Single and paired replacements in a minibinder against an HPt domain

The target was an HPt domain-containing protein from Erysipelotrichales.

Target sequence: MMNVKECYEMFGGNYEEIMRLLMTEARVIKYLLKFRKDTCMQELTKALKEERYEDAFRYAHTLKGVSTNLMMERLVVSSCELTEALRHNETDVEDLYNNVKEDYDLIIEAIRCLEEE

Starting binder sequence: QHYDFSRQQALDIVREEVKEKDPQLAKRLPFLDTDALVALANAVVAGKKREYIMAKIRTFLHLGKQ

Every structure and every binding outcome described here was predicted by computation rather than measured.

The first step was Y52F, in binder helix 4, where the tyrosine only grazed target Met71. Relative to the parent, at this point the starting design, Y52F was predicted to bind worse, and it was dropped. Phe52 made no lasting contact with the target, and binder Lys56 lost its hydrogen bond to the backbone of target Asn69. Since only a hydroxyl was removed, that group may have helped position the lysine, one helical turn away.

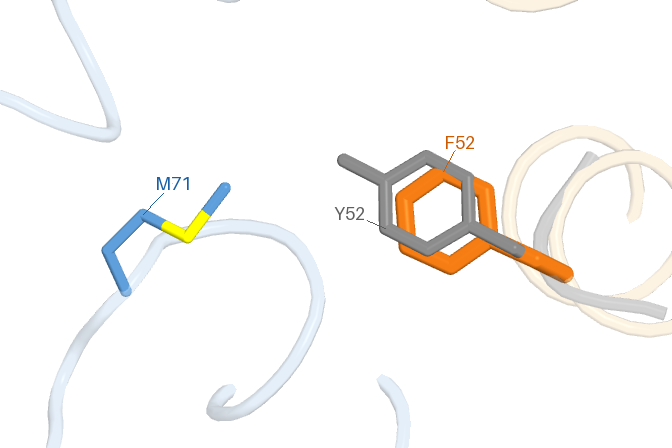
Y52F beside target Met71, with the old side chain in gray, the new one in orange and the target in blue. In every panel, a dashed line is a polar contact in that particular model; the discussion ignores those that don't recur across predictions.

Next came L11I, in binder helix 1, where the leucine had no consistent contact with the target. In this binder, the replacement left predicted binding about the same, and the parent was retained. Ile11 stayed off the target too. Binder Gln66 picked up a contact with target Lys37, apparently too minor to matter.

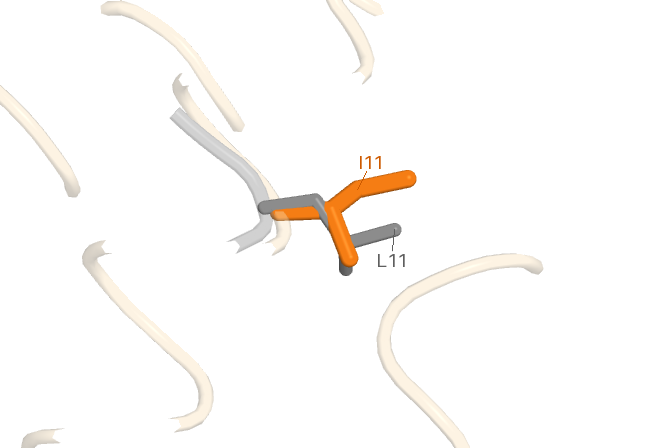
L11I, with no target residue near enough to be shown.

D33L replaced a binder loop aspartate that formed a salt bridge with target Lys30 and a hydrogen bond with target Tyr31. What it produced was far weaker predicted binding, so Asp33 stayed. The variant could not be placed on the target with confidence. Leucine can make neither polar interaction, and it probably left the lysine facing hydrocarbon where there had been a complementary charge.

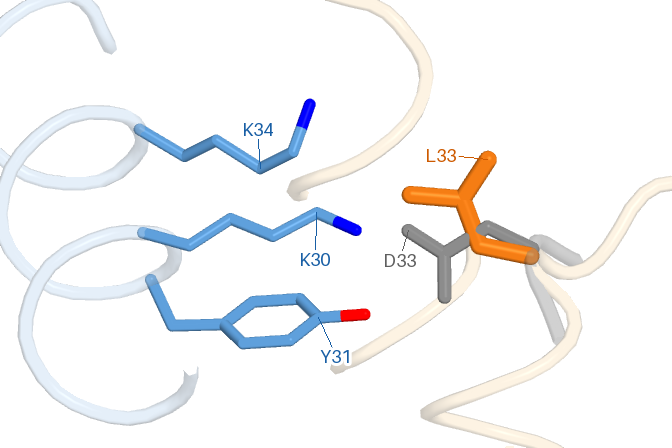
D33L with target Lys30, Tyr31 and Lys34.

The following step combined Y52R and F60L in binder helix 4. Tyr52 lay at the edge of target Met71, while Phe60 rested against target Leu22 and Tyr31. Compared with the parent, the pair was expected to bind far worse and was discarded. No reliable bound arrangement emerged. Leucine may have underfilled the space occupied by the aromatic ring, but position 52 had already proved sensitive, so the loss could not be assigned to either replacement.

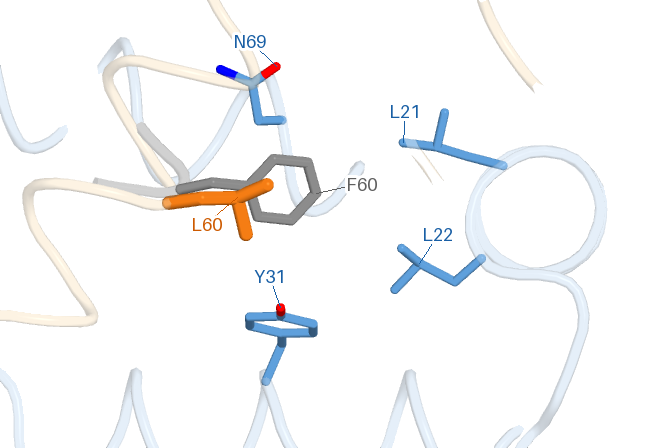
F60L among target Leu21, Leu22, Tyr31 and Asn69.

H2K and T59A were also made together. Binder His2, in the N-terminal loop, lay against target Met23. Binder Thr59, in helix 4, hydrogen-bonded to the backbone of target Gly65 and touched target Val66 and Asn69. In this binder, the combination sharply reduced modelled binding, and neither change was kept. The binder's position on the target became uncertain. Alanine lacks both the hydroxyl and the branching methyl of threonine, and lysine is a poor mimic of a flat ring, so either change could have been responsible.

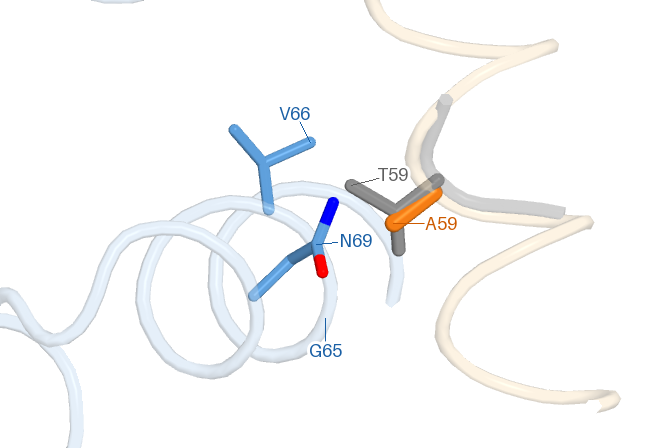
T59A, overlaid on the parent's pose, with target Gly65, Val66 and Asn69.

D33E returned to the binder aspartate that engaged target Lys30 and Tyr31, lengthening it by a methylene. The result was tighter predicted binding, and this variant became the parent. Glu33 formed salt bridges with both Lys30 and Lys34 of the target. Binder Asp35 took over the hydrogen bond to target Tyr31 and settled against that residue, while giving up its salt bridge to target Arg27. The likely advantage was reach: the longer acid could serve lysines on successive turns of the target helix.

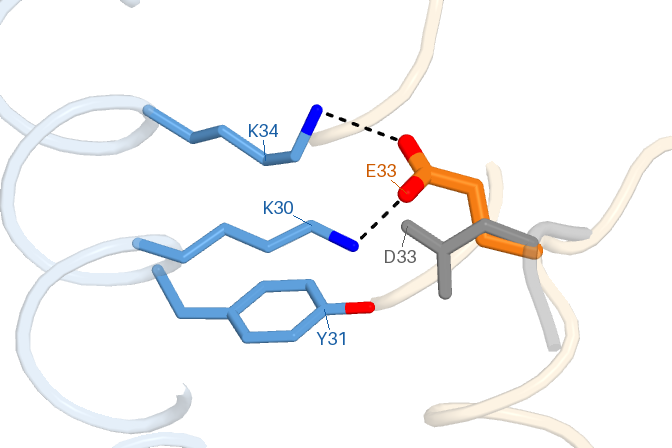
D33E with target Lys30, Tyr31 and Lys34.

H2I then changed only the binder histidine that leaned on target Met23. Relative to the new parent, it was predicted to bind far worse, and His2 was retained. Ile2 still touched the methionine, although binder Leu63 lost contact with target Lys34. These small differences did not explain so large a drop. A hydrophobic neighbour was evidently no guarantee that a more hydrophobic side chain would help.

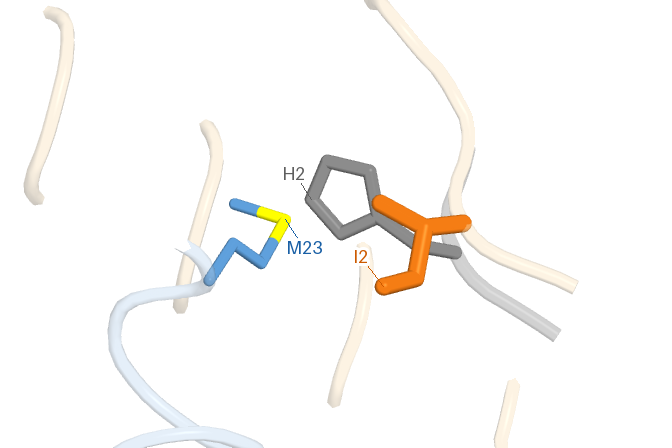
H2I beside target Met23.

Another step paired T59A with H62D in binder helix 4. Thr59 contacted target Gly65, Val66 and Asn69, and His62 hydrogen-bonded to target Asp38 while nestling against it and target Thr62 and Val66. Here the replacements greatly reduced computed binding, and both were dropped. There was no dependable model of the complex. An aspartate facing target Asp38 would probably be repelled, but T59A had now appeared in two poorly scoring pairs, and its own share was never isolated.

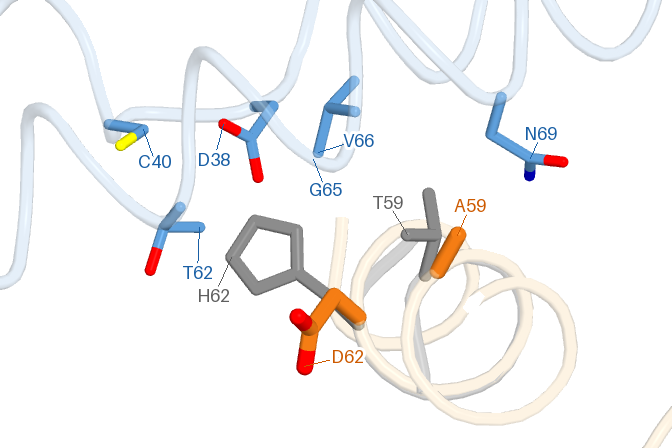
T59A and H62D, overlaid on the parent's pose, with target Asp38, Cys40, Thr62, Gly65, Val66 and Asn69.

L11I was tried again, now alongside Glu33, with binder Leu11 still making no regular target contact. What it gave was essentially unaltered predicted binding, and the parent stood. The isoleucine again found no partner on the target, consistent with a conservative exchange outside the interface.

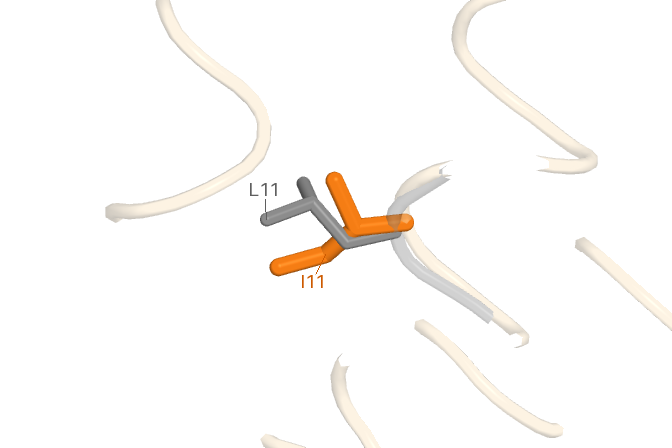
L11I in the binder, with no target residue close enough to draw.

Q9E, in binder helix 1, came together with A55S, in helix 4. Neither original residue had a persistent target contact. Against the parent, the pair was predicted to bind better, and both replacements were carried forward. Glu9 remained out of contact, but Ser55 hydrogen-bonded to target Asn69 through both its backbone and its side chain. Binder Thr59 also gained a hydrogen bond to that asparagine, while binder Lys56 lost its bond to the asparagine's backbone, and binder Leu63 came against target Asp38. An amide can both donate and accept hydrogen bonds, so small hydroxyl groups suit it well. That network was a plausible source of the gain, though a contribution from Glu9 could not be excluded.

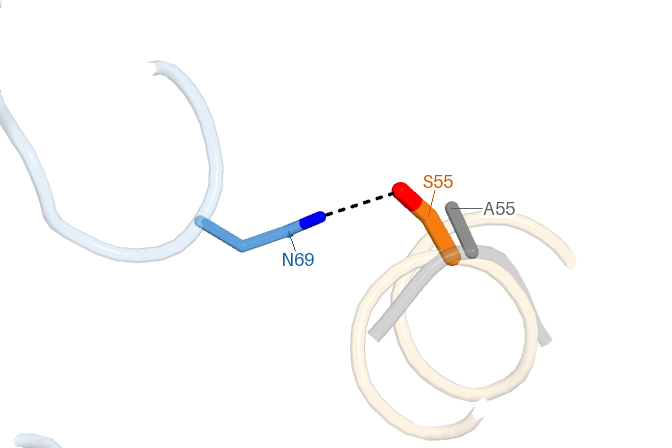
A55S beside target Asn69.

D35N removed the charge from an aspartate in binder helix 3 that touched target Arg27 and Tyr31, hydrogen-bonded to the tyrosine and formed a salt bridge with target Lys30. In this binder, it cut predicted binding severely and was not kept. Asn35 retained only the contact with the arginine. Elsewhere, binder Phe60 parted from target Leu22 and binder Gln66 from target Lys37, although binder Lys56 regained its bond to the backbone of target Asn69. Because asparagine is nearly the same shape as aspartate, the charge was probably what this basic patch needed.

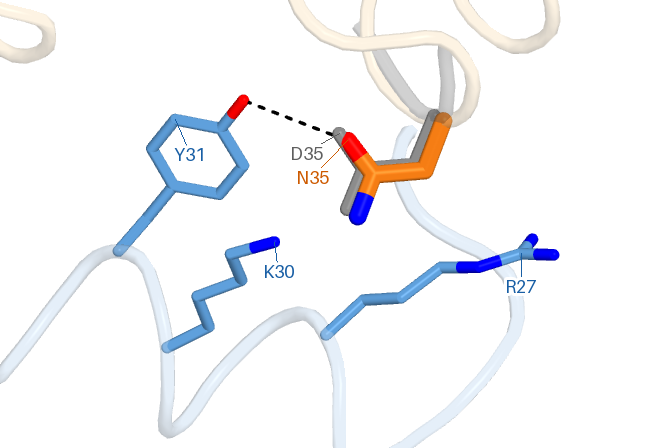
D35N with target Arg27, Lys30 and Tyr31.

K56V replaced the lysine in binder helix 4 that lay across target Leu21 and Asn69 and hydrogen-bonded to the latter. This produced tighter binding in the prediction, and the variant became the parent. Val56 kept the packing against both residues without the hydrogen bond, and binder Asp35 no longer rested on target Tyr31. A compact nonpolar group presumably suited the target leucine better than a long, flexible cation, which is costly to immobilize and to shield from water.

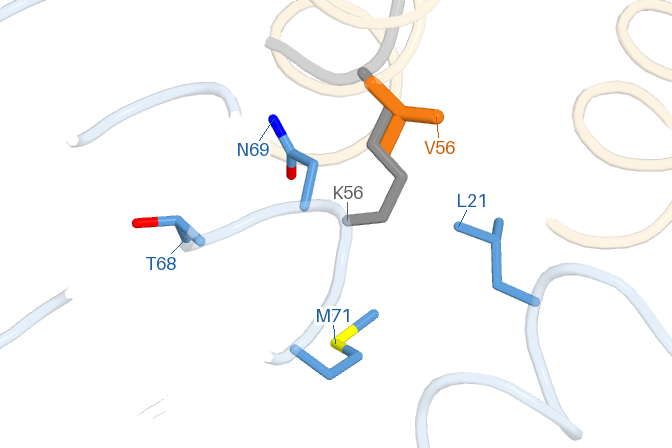
K56V with target Leu21, Thr68, Asn69 and Met71.

A36V and K48F altered two peripheral binder residues: Ala36, in helix 3, brushed target Tyr31, and Lys48, in a loop, just reached target Glu17. Relative to the parent, the variant was expected to bind far worse, and it was set aside. Val36 now pressed on target Tyr31 and Phe48 on target Arg20, so the contacts alone did not account for the loss. Crowding at the tyrosine or removal of a positive charge near the glutamate might have contributed.

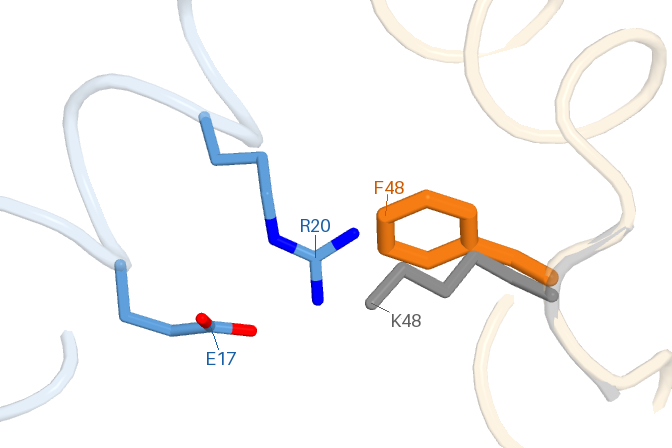
K48F with target Glu17 and Arg20.

F60W enlarged the binder ring that sat against target Leu22 and Tyr31. In this binder, it strongly reduced modelled binding, so Phe60 stayed. Trp60 kept those neighbours and also reached target Leu21 and Leu70, but binder Leu63 lost its own contact with Leu70. The indole was probably too bulky, gaining contacts by disturbing the packing around it.

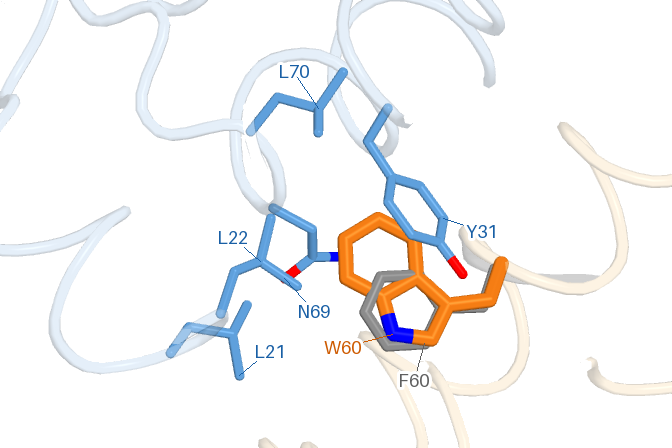
F60W among target Leu21, Leu22, Tyr31, Asn69 and Leu70.

S55P and L63R both fell in binder helix 4. Ser55 hydrogen-bonded to target Asn69, and Leu63 fitted among target Lys34, Asp38, Val66 and Leu70. What the pair produced was much weaker predicted binding, and the parent was unchanged. No trustworthy placement on the target was found. Proline removes the hydroxyl and tends to distort a helix, while arginine would bring a long, charged chain into a partly hydrophobic site. Either could have been enough.

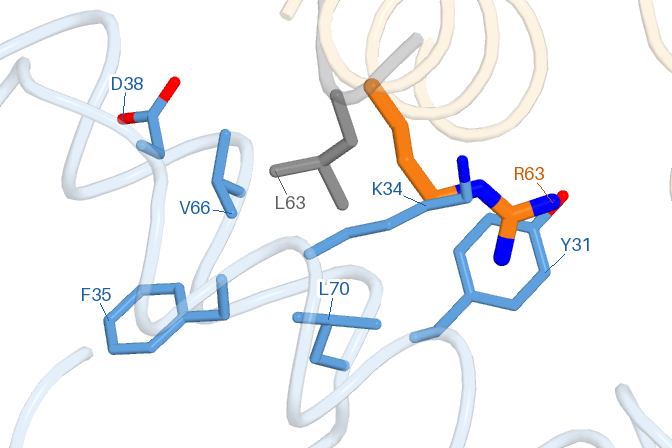
L63R, overlaid on the parent's pose, with target Tyr31, Lys34, Phe35, Asp38, Val66 and Leu70.

F60I put a branched aliphatic side chain in place of the binder phenylalanine that contacted target Leu22 and Tyr31. Compared with the parent, it was predicted to bind worse and was dropped. Ile60 touched only the tyrosine, and binder Glu33 lost its salt bridge to target Lys34. Taken with the tryptophan result, this suggested a site closely matched to phenylalanine, with isoleucine too short to span it.

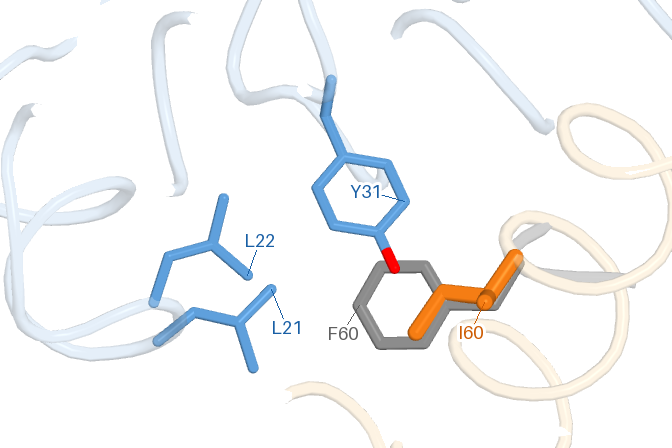
F60I with target Leu21, Leu22 and Tyr31.

The best design therefore carried Q9E, D33E, A55S and K56V. It was predicted to bind far better than the starting design, and its interface was modelled with confidence.

Final binder sequence: QHYDFSRQEALDIVREEVKEKDPQLAKRLPFLETDALVALANAVVAGKKREYIMSVIRTFLHLGKQ

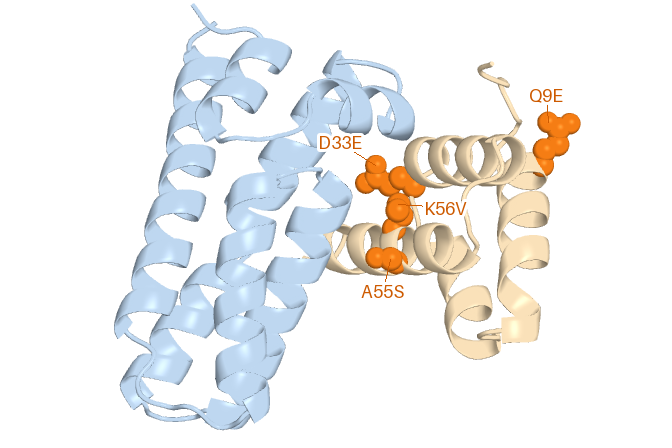
The final complex, with the target in pale blue, the binder in pale orange and the side chains that differ from the start as orange spheres.

Overall, the predictions favored a binder that met the target's basic patch of Arg27, Lys30 and Lys34 with acids: a glutamate at binder position 33, long enough to reach both lysines, and an aspartate at 35. Along binder helix 4 they favored closely sized hydrophobic residues, with Val56 on target Leu21, Phe60 on target Leu22 and Tyr31, and Leu63 on target Val66 and Leu70. The same helix supplied small hydroxyl groups, Ser55 and Thr59, for target Asn69 and the backbone of Gly65, and His62 for target Asp38. Binder positions 55, 59, 62 and 63 were changed only in pairs, so their individual roles were less certain. Binder His2 and Asn42 covered target Met23, and the histidine was best left in place. The predictions argued against neutralizing either acid, resizing Phe60 or removing the hydroxyl of Tyr52, and against assuming that extra bulk and new contacts would bring tighter binding.